The binder covered a largely helical surface on its target, a DUF7768 domain-containing protein. Acidic side chains, greasy patches and a few basic residues lay close together there, so a good partner had to offer several kinds of chemistry at once. The binder was a nanobody, a single antibody domain that reaches its target mainly through three loops, CDR1 to CDR3. Every structure and every outcome described here was computed, and none was measured at the bench.

Target sequence (possibly one domain of the protein): MAEFKHRALGLNQKNKVIFIAMSKHLFYFRRHAVKYVLEKGYSPISQFGIFDYFVTDTVDRNTVVIANNNLIRVSDEMWVFGPISDGVLAEIELVKEWEKPIKYFKITREKDIQEVEEVKNKEDLEFESLDLKKAFFKLN

Starting nanobody: EVQLVESGGGQVETGGSLRLSCQASGSLLSIYITAWFRQRPGKEREFVATILSINGRTTYGSSVKGRFTISRDNAKSTVYLQMNSLKPEDTAVYYCYAILFQDSSWGQGTQVTVSS

In silico complex, binder last:
Amino acid sequence: MAEFKHRALGLNQKNKVIFIAMSKHLFYFRRHAVKYVLEKGYSPISQFGIFDYFVTDTVDRNTVVIANNNLIRVSDEMWVFGPISDGVLAEIELVKEWEKPIKYFKITREKDIQEVEEVKNKEDLEFESLDLKKAFFKLN
Amino acid sequence: EVQLVESGGGQVETGGSLRLSCQASGSLLSIYITAWFRQRPGKEREFVATILSINGRTTYGSSVKGRFTISRDNAKSTVYLQMNSLKPEDTAVYYCYAILFQDSSWGQGTQVTVSS
């Protein structure tokens, strides 16, 4: 019998797992965020593809929350894309409690092309509301 | 989705105390962050306090630190704000705010009036 071989069996390089955090209002950008993480050489976890409306409508909310928190727990870092929403703020605090690195990225538009730029200075962070900004700077 | 109902507001003299309650329609275990904000007449809403579900860590606005204490009771699905040494400048509508998985909610507010 010929030996079974599959290309995926030879691609075993270990790399960091990145949890993608972004506002639900940026749902359209979720695939671009995945692409960006992959092109940086890392493995993305995108919650919007896992916990869609069907799952959130038909599965007990606490069960979904536990699963999402466990996906954050197994990731190596969190990368935040776009303005910080209420849900993203909650996830940031969870990741900080678990002492994991966080990077922040802003989404910019150049001639109808959306690009990603890392934000190094907390004063340059964007928020979905003034209340969220106030809470963030008190918690961080 | 989740309903938040504040209570415990009212009129009190300077130096007095009040305890505000924020009762959630569901389990507090599904809530990541609970906060109190307040709004004085003609002013923007300002941060008062937060409590994190994961570890109970609390944070306070500078104007209330040392006088106000936020706490929670999971069995009663309620978050409290204990307000001591009240001042006229604490007169405001106090709002409860909760952040859940992919959702958030504001309460309707409760009036606190501190007379001099």
């Amino acid at each position: 019998m010929a030996e079974f071989k599959h290309r995926a069996l030879g691609l075993n390089q270990k790399n960091k797992v990145i949890f993608i955090a972004m506002s639900k209002h940026l749902f359209y950008f979720r695939r671009h965020a995945v692409k960006y993480v992959l092109e940086k050489g890392y493995s993305p976890i995108s919650q919007f593809g896992i916990f869609d409306y069907f799952v959130t409508d038909t599965v007990d909310r606490n069960t979904v929350v536990i699963a999402n928190n466990n996906l954050i727990r197994v990731s190596d870092e969190m990368w935040v894309f776009g303005p910080i929403s209420d849900g993203v703020l909650a996830e940031i605090e969870l990741v900080k409690e678990w002492e994991k690195p966080i990077k922040y990225f802003k989404i910019t538009r150049e001639k109808d092309i959306q690009e990603v730029e890392e934000v190094k200075n907390k004063e340059d962070l964007e928020f979905e509301s003034l209340d969220l900004k106030k809470a963030f700077f008190k918690l961080n | 989705e989740v309903q938040l109902v504040e209570s415990g507001g009212g009129q009190v003299e300077t130096g007095g105390s009040l305890r505000l309650s924020c009762q959630a329609s569901g389990s507090l275990l599904s809530i990541y962050i609970t906060a109190w904000f307040r709004q004085r007449p003609g002013k923007e809403r300002e941060f008062v306090a937060t409590i994190l579900s994961i570890n109970g860590r609390t944070t306070y606005g500078s104007s209330v630190k040392g006088r106000f204490t936020i706490s929670r009771d999971n069995a009663k699905s309620t978050v409290y704000l204990q307000m001591n040494s009240l001042k006229p400048e604490d007169t405001a509508v106090y709002y409860c705010y909760a952040i859940l998985f992919q959702d958030s909610s504001w309460g309707q507010g409760t009036q606190v009036t501190v007379s001099s």

Both chains were numbered sequentially from the first residue shown. In the starting model, CDR1 placed Tyr32 against the target's Val65, Asn69 and Ala90. CDR2 faced target residues Glu93, Leu94, Glu97 and Trp98, with Arg57 forming a salt bridge to Glu97. CDR3 set Phe101 among Phe51, Val64, Val65 and Asn68 of the target, while Ser104 met Asp86. Framework residues Glu44 and Arg45 paired with target Lys134 and Asp131. This design was the first incumbent.

## Candidate 1: Asn55→Lys

This CDR2 mutation was predicted to be strongly harmful, and the incumbent stayed. Asn55 had hydrogen-bonded to target Glu97 and rested against it. With Lys55, the model settled on no reliable placement. A positive charge might have been expected to suit Glu97, so the contacts did not explain the result.

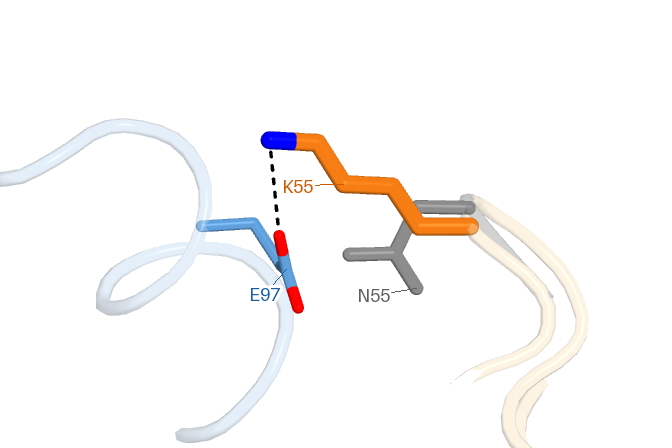
Close-up of Asn55→Lys near target Glu97, with the old side chain in gray, the new one in orange and the target residue in blue. Dashes in these pictures mark polar contacts in a single prediction; the description keeps to bonds found in a majority of the models.

## Candidate 2: Leu52→Phe/Gln102→Ser

Predicted affinity decreased sharply for this pair, which was not kept. In the incumbent, Leu52 in CDR2 touched target Glu93, and the backbone of Gln102 in CDR3 hydrogen-bonded to Lys24. The candidate had no dependable pose, so neither replacement could be assigned contacts, and the pair alone could not show which mutation mattered.

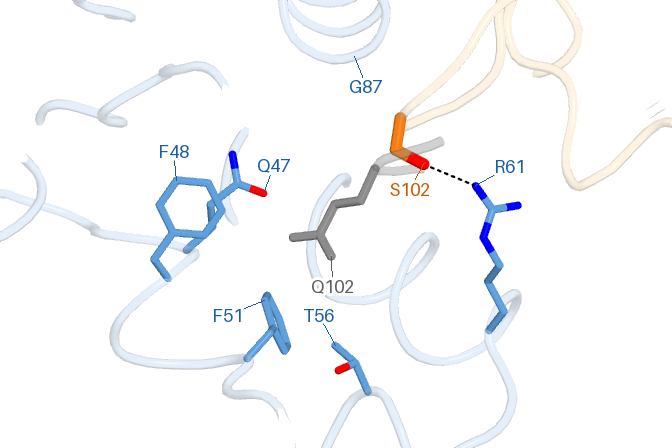
Close-up of Gln102→Ser with target residues Gln47, Phe48, Phe51, Thr56, Arg61 and Gly87.

## Candidate 3: Leu52→Phe/Gln102→Leu

The pair was predicted to be harmless, about level with the incumbent, which therefore stayed. Phe52 reached Glu93, Leu94 and Glu97 of the target. Leu102 kept the backbone hydrogen bond to Lys24 and added contacts with Lys24, Phe48 and Thr56. Ile33, however, lost Leu89, and Ile54 lost Glu97 and Trp98, so gains and losses may have cancelled. Since candidate 2 also carried Phe52, the comparison isolated position 102: beside Phe52, Leu was predicted to be far better than Ser, plausibly because it offered more greasy surface.

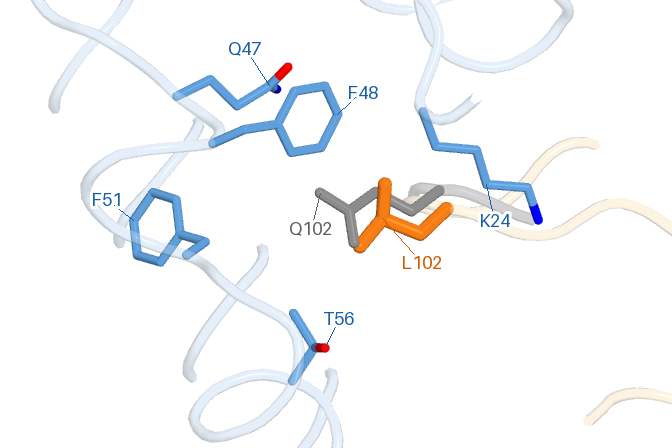
Close-up of Gln102→Leu with target residues Lys24, Gln47, Phe48, Phe51 and Thr56.

## Candidate 4: Tyr32→Thr/Asn55→Leu

This double mutation was expected to reduce affinity greatly, and the incumbent remained in place. Tyr32 had packed on target Val65, Asn69 and Ala90 and hydrogen-bonded to Asn69, while Asn55 had bonded to Glu97. No trustworthy pose emerged for the new pair. Thr lacks an aromatic ring and Leu lacks a polar group, so each change may have cost something, but their shares could not be separated.

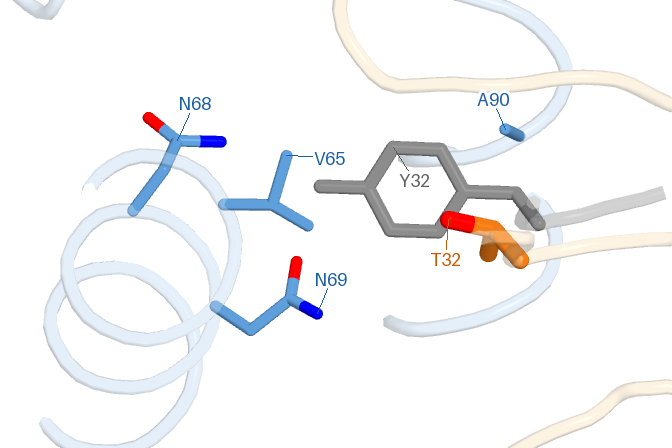
Close-up of Tyr32→Thr with target residues Val65, Asn68, Asn69 and Ala90.

## Candidate 5: Asn55→Tyr/Ile99→His

A large drop in affinity was predicted here too, and neither mutation was carried forward. The incumbent's Asn55 held target Glu97, and its Ile99, in CDR3, lay against Asp86. The model could not place the candidate with confidence. Both replacements were bulky and aromatic, so poor fit was one possible reason, though the pair did not show which residue was responsible.

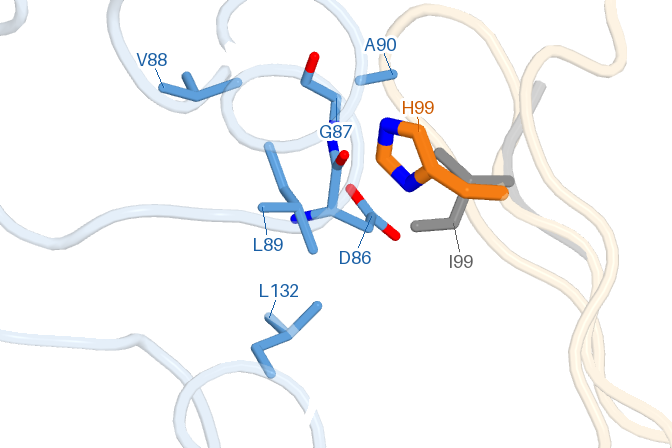
Close-up of Ile99→His, laid onto the earlier design's pose, with target residues Asp86, Gly87, Val88, Leu89, Ala90 and Leu132.

## Candidate 6: Ser104→Asp

This single CDR3 mutation was predicted to be severely harmful, leaving the incumbent unchanged. Ser104 had packed on target Asp86 and hydrogen-bonded to it. Asp104 brought a second negative charge to the same place, and the binding pose became unreliable. Repulsion between like charges was the likely reason.

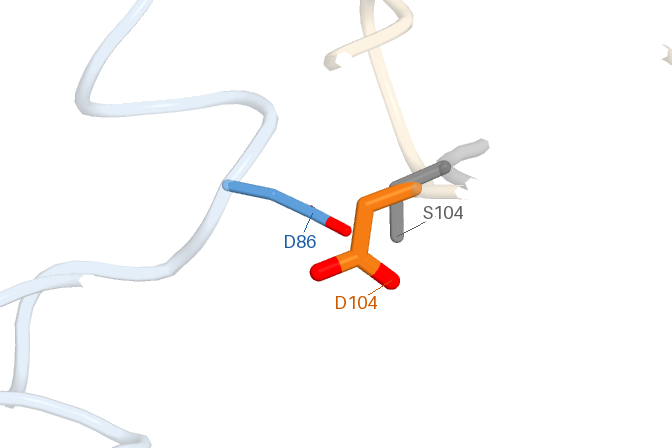
Close-up of Ser104→Asp, laid onto the earlier design's pose, beside target Asp86.

## Candidate 7: Ser104→Gly

Predicted affinity increased, and this candidate became the new incumbent. Gly104 had no side chain to offer, but its backbone hydrogen-bonded to target Asp86. Nearby, Tyr97 gained a hydrogen bond to Asp86 and Gln102 gained contact with Phe48, although Ile33 lost Leu89. A plausible inference is that a small, uncharged residue left room for neighboring groups to meet Asp86.

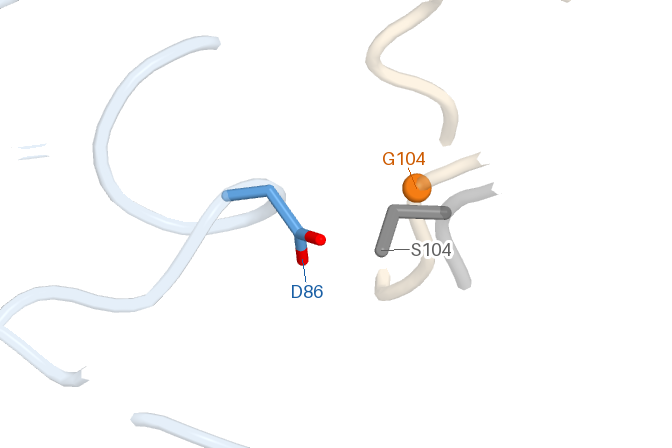
Close-up of Ser104→Gly beside target Asp86.

## Candidate 8: Phe101→Ser

Made on the Gly104 design, this mutation was expected to reduce affinity severely, and it was dropped. Phe101 had packed on target Val64, Val65 and Asn68, and its backbone had hydrogen-bonded to Arg61. Ser101 kept only slight contact with Arg61 and Val65. The salt bridge from Arg57 to Glu97 also disappeared, while Ile33 regained Leu89. The loss of a large aromatic side chain from a partly greasy site probably weighed most.

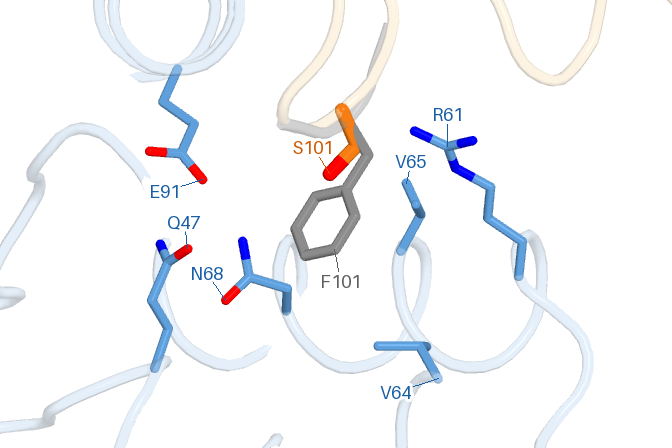
Close-up of Phe101→Ser with target residues Gln47, Arg61, Val64, Val65, Asn68 and Glu91.

## Candidate 9: Asn55→Ser

Predicted affinity decreased, though less drastically than for candidate 8, and the incumbent held. Ser55 preserved the hydrogen bond to target Glu97, so that bond alone did not account for Asn's advantage. Elsewhere, Ile54 lost its contact with Trp98, and the binder's Asp103 came close to Asp86, a pairing of like charges. These side effects may have contributed to the decline.

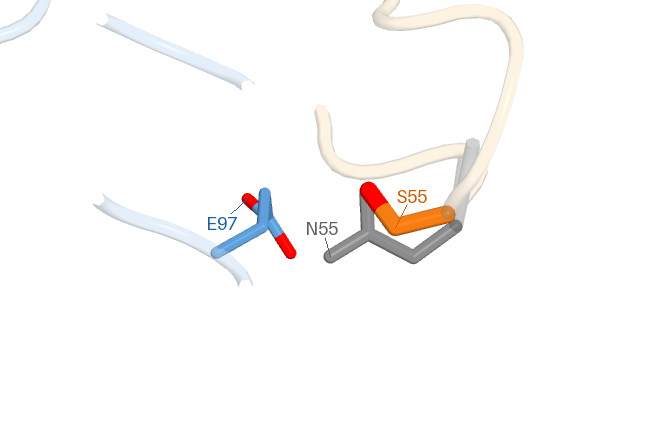
Close-up of Asn55→Ser beside target Glu97.

## Candidate 10: Tyr32→Trp/Tyr97→Ala

The pair was predicted to be very harmful and went no further. Tyr32 had combined packing on Val65, Asn69 and Ala90 with a hydrogen bond to Asn69. Tyr97 had bonded to Asp86 and packed on Leu132. No credible pose was found for the candidate. Ala is too small to replace Tyr97's ring or its polar group, which may have hurt, but the effect of Trp32 could not be judged separately.

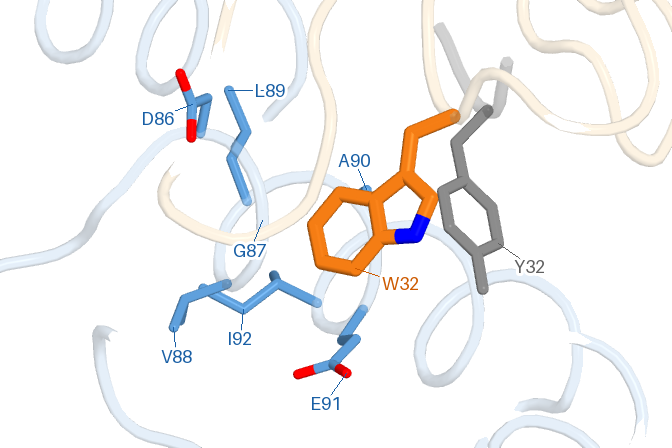
Close-up of Tyr32→Trp, laid onto the earlier design's pose, with target residues Asp86, Gly87, Val88, Leu89, Ala90, Glu91 and Ile92.

## Candidate 11: Arg57→Lys/Leu100→Gly

Together these mutations were predicted to be helpful, and both were carried into a new incumbent. The contacts gave a mixed picture. Lys57 held no steady contact, whereas Arg57 had formed a salt bridge with target Glu97. Leu100 had only grazed Arg61 and Gly87, and Gly100 only grazed Gly87 and Ala90. Ile33 regained Leu89, and Gln102 exchanged its backbone bond to Lys24 for a hydrogen bond to Gln47, but Asp103 now sat near like-charged Asp86. None of this clearly explained the gain, nor did it show which mutation was responsible.

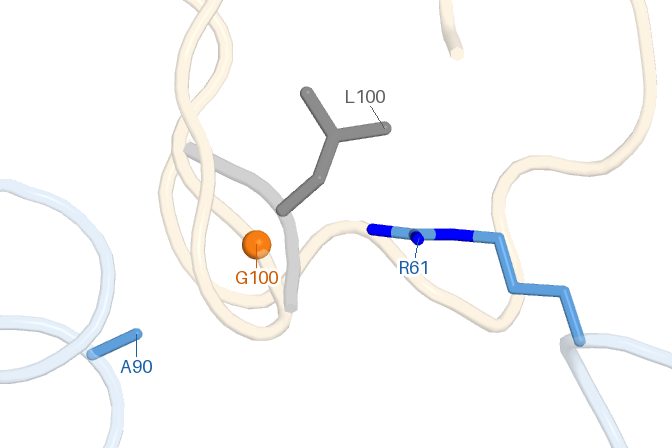
Close-up of Leu100→Gly with target residues Arg61 and Ala90.

## Candidate 12: Leu29→Asp/Thr50→Gly

Affinity was again predicted to increase, and this pair joined the incumbent. In CDR1, Leu29 had packed on target Asn62; Asp29 kept that contact and added a hydrogen bond. In CDR2, Thr50's faint touch on Leu139 vanished with Gly50. Lys57 now formed a salt bridge with Glu97, and Ser27 packed on Arg61, while Gly104 lost its backbone bond to Asp86. A polar side chain facing polar Asn62 was a reasonable partial explanation, although the two mutations were never tested apart.

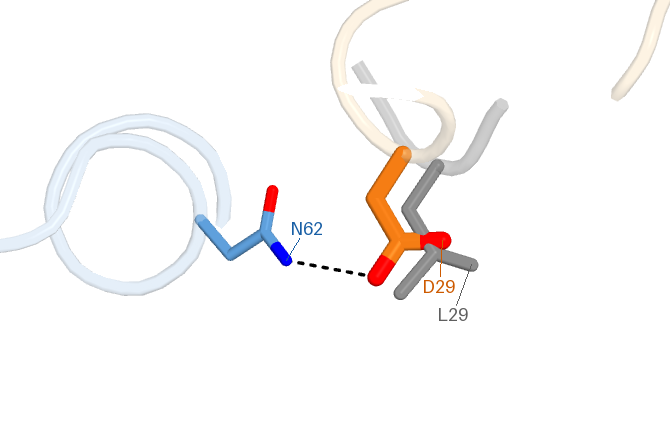
Close-up of Leu29→Asp beside target Asn62.

## Candidate 13: Ile33→Tyr/Ile54→Val

This pair was expected to reduce affinity by a wide margin, so the incumbent stood. Ile33 had packed on target Leu89, Glu93 and Leu139, and Ile54 on Trp98. The model gave no firm pose for the replacements. Tyr is larger than Ile and Val is smaller, so either could have disturbed the fit, and the result did not distinguish them.

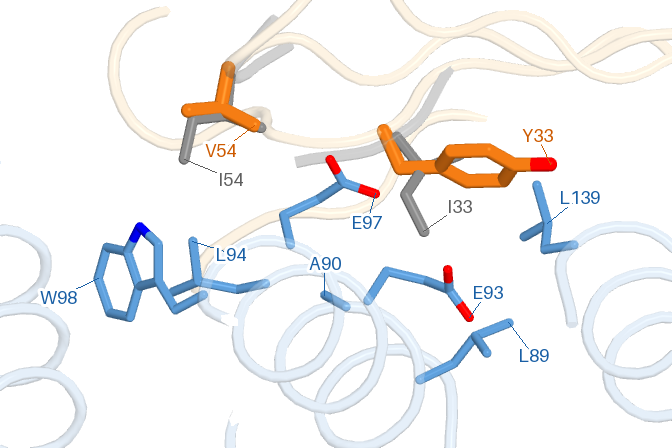
Close-up of Ile33→Tyr and Ile54→Val, laid onto the earlier design's pose, with target residues Leu89, Ala90, Glu93, Leu94, Glu97, Trp98 and Leu139.

## Candidate 14: Tyr97→Ile/Phe101→Asn

Predicted affinity fell steeply, and both mutations were set aside. Tyr97 had hydrogen-bonded to target Asp86 and packed on Leu132, while Phe101 had packed on Val64, Val65 and Asn68. The candidate's placement was too uncertain to read. Ile could not supply Tyr's polar group, and Asn was a smaller, polar substitute for Phe; both losses may have mattered.

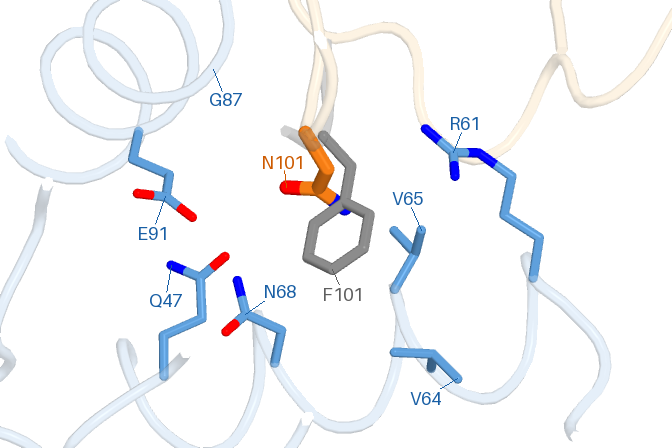
Close-up of Phe101→Asn, laid onto the earlier design's pose, with target residues Gln47, Arg61, Val64, Val65, Asn68, Gly87 and Glu91.

## Candidate 15: Ser30→Thr/Tyr32→Trp

The combination was predicted to be harmful, though not among the most severe declines, and the incumbent was retained. Trp32 still packed on target Val65, Asn69, Ala90 and Leu94, and added Glu91, but the hydrogen bond to Asn69 was gone. Thr30 only brushed Arg61 and Asn62, where Ser30 had packed on Arg61. Asp29 also lost its packing on Asn62. The missing polar group of Tyr32 may have contributed, but the pair left its share uncertain.

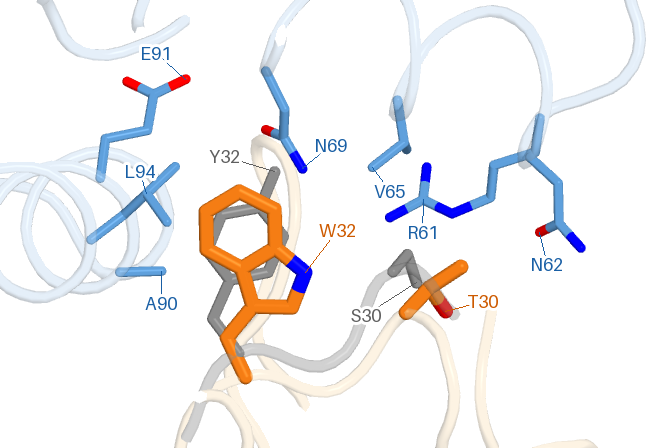
Close-up of Tyr32→Trp and Ser30→Thr with target residues Arg61, Asn62, Val65, Asn69, Ala90, Glu91 and Leu94.

## The best design and its lessons

The best design overall was candidate 12, which was predicted to bind far better than the starting nanobody. It carried Leu29→Asp, Thr50→Gly, Arg57→Lys, Leu100→Gly and Ser104→Gly.

Best design: EVQLVESGGGQVETGGSLRLSCQASGSLDSIYITAWFRQRPGKEREFVAGILSINGKTTYGSSVKGRFTISRDNAKSTVYLQMNSLKPEDTAVYYCYAIGFQDGSWGQGTQVTVSS

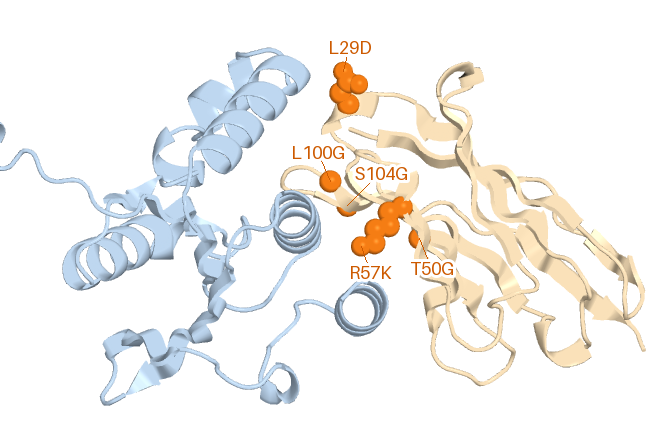
The whole final complex, with the target in pale blue, the binder in pale orange and the side chains that differ from the start shown as orange spheres.

The clearest lessons came from single mutations. Near target Asp86, the predictions favored small, uncharged Gly104 over Ser and strongly disfavored Asp. At position 101, they favored a large aromatic Phe against Val64, Val65 and Asn68; Ser was much worse, and Asn also failed, though only alongside another mutation. At position 55, Asn was preferred beside Glu97: Lys and Ser both lowered predicted affinity when tested alone, so neither a positive charge nor a retained hydrogen bond was enough.

Other preferences were less certain because mutations came in pairs. The predictions were consistent with keeping Tyr32 for both packing and its bond to Asn69, Tyr97 for Asp86 and Leu132, and greasy Ile at positions 33, 54 and 99. Asp29 suited Asn62, and Lys57 could pair with Glu97, but their individual value was unproven. At position 102, Ser was best avoided beside Phe52, where Leu was tolerated. In general, this target appeared to want aromatic and greasy side chains over its hydrophobic patches, polar groups matched to Asn62, Asn69 and Asp86, and no added negative charge at position 104.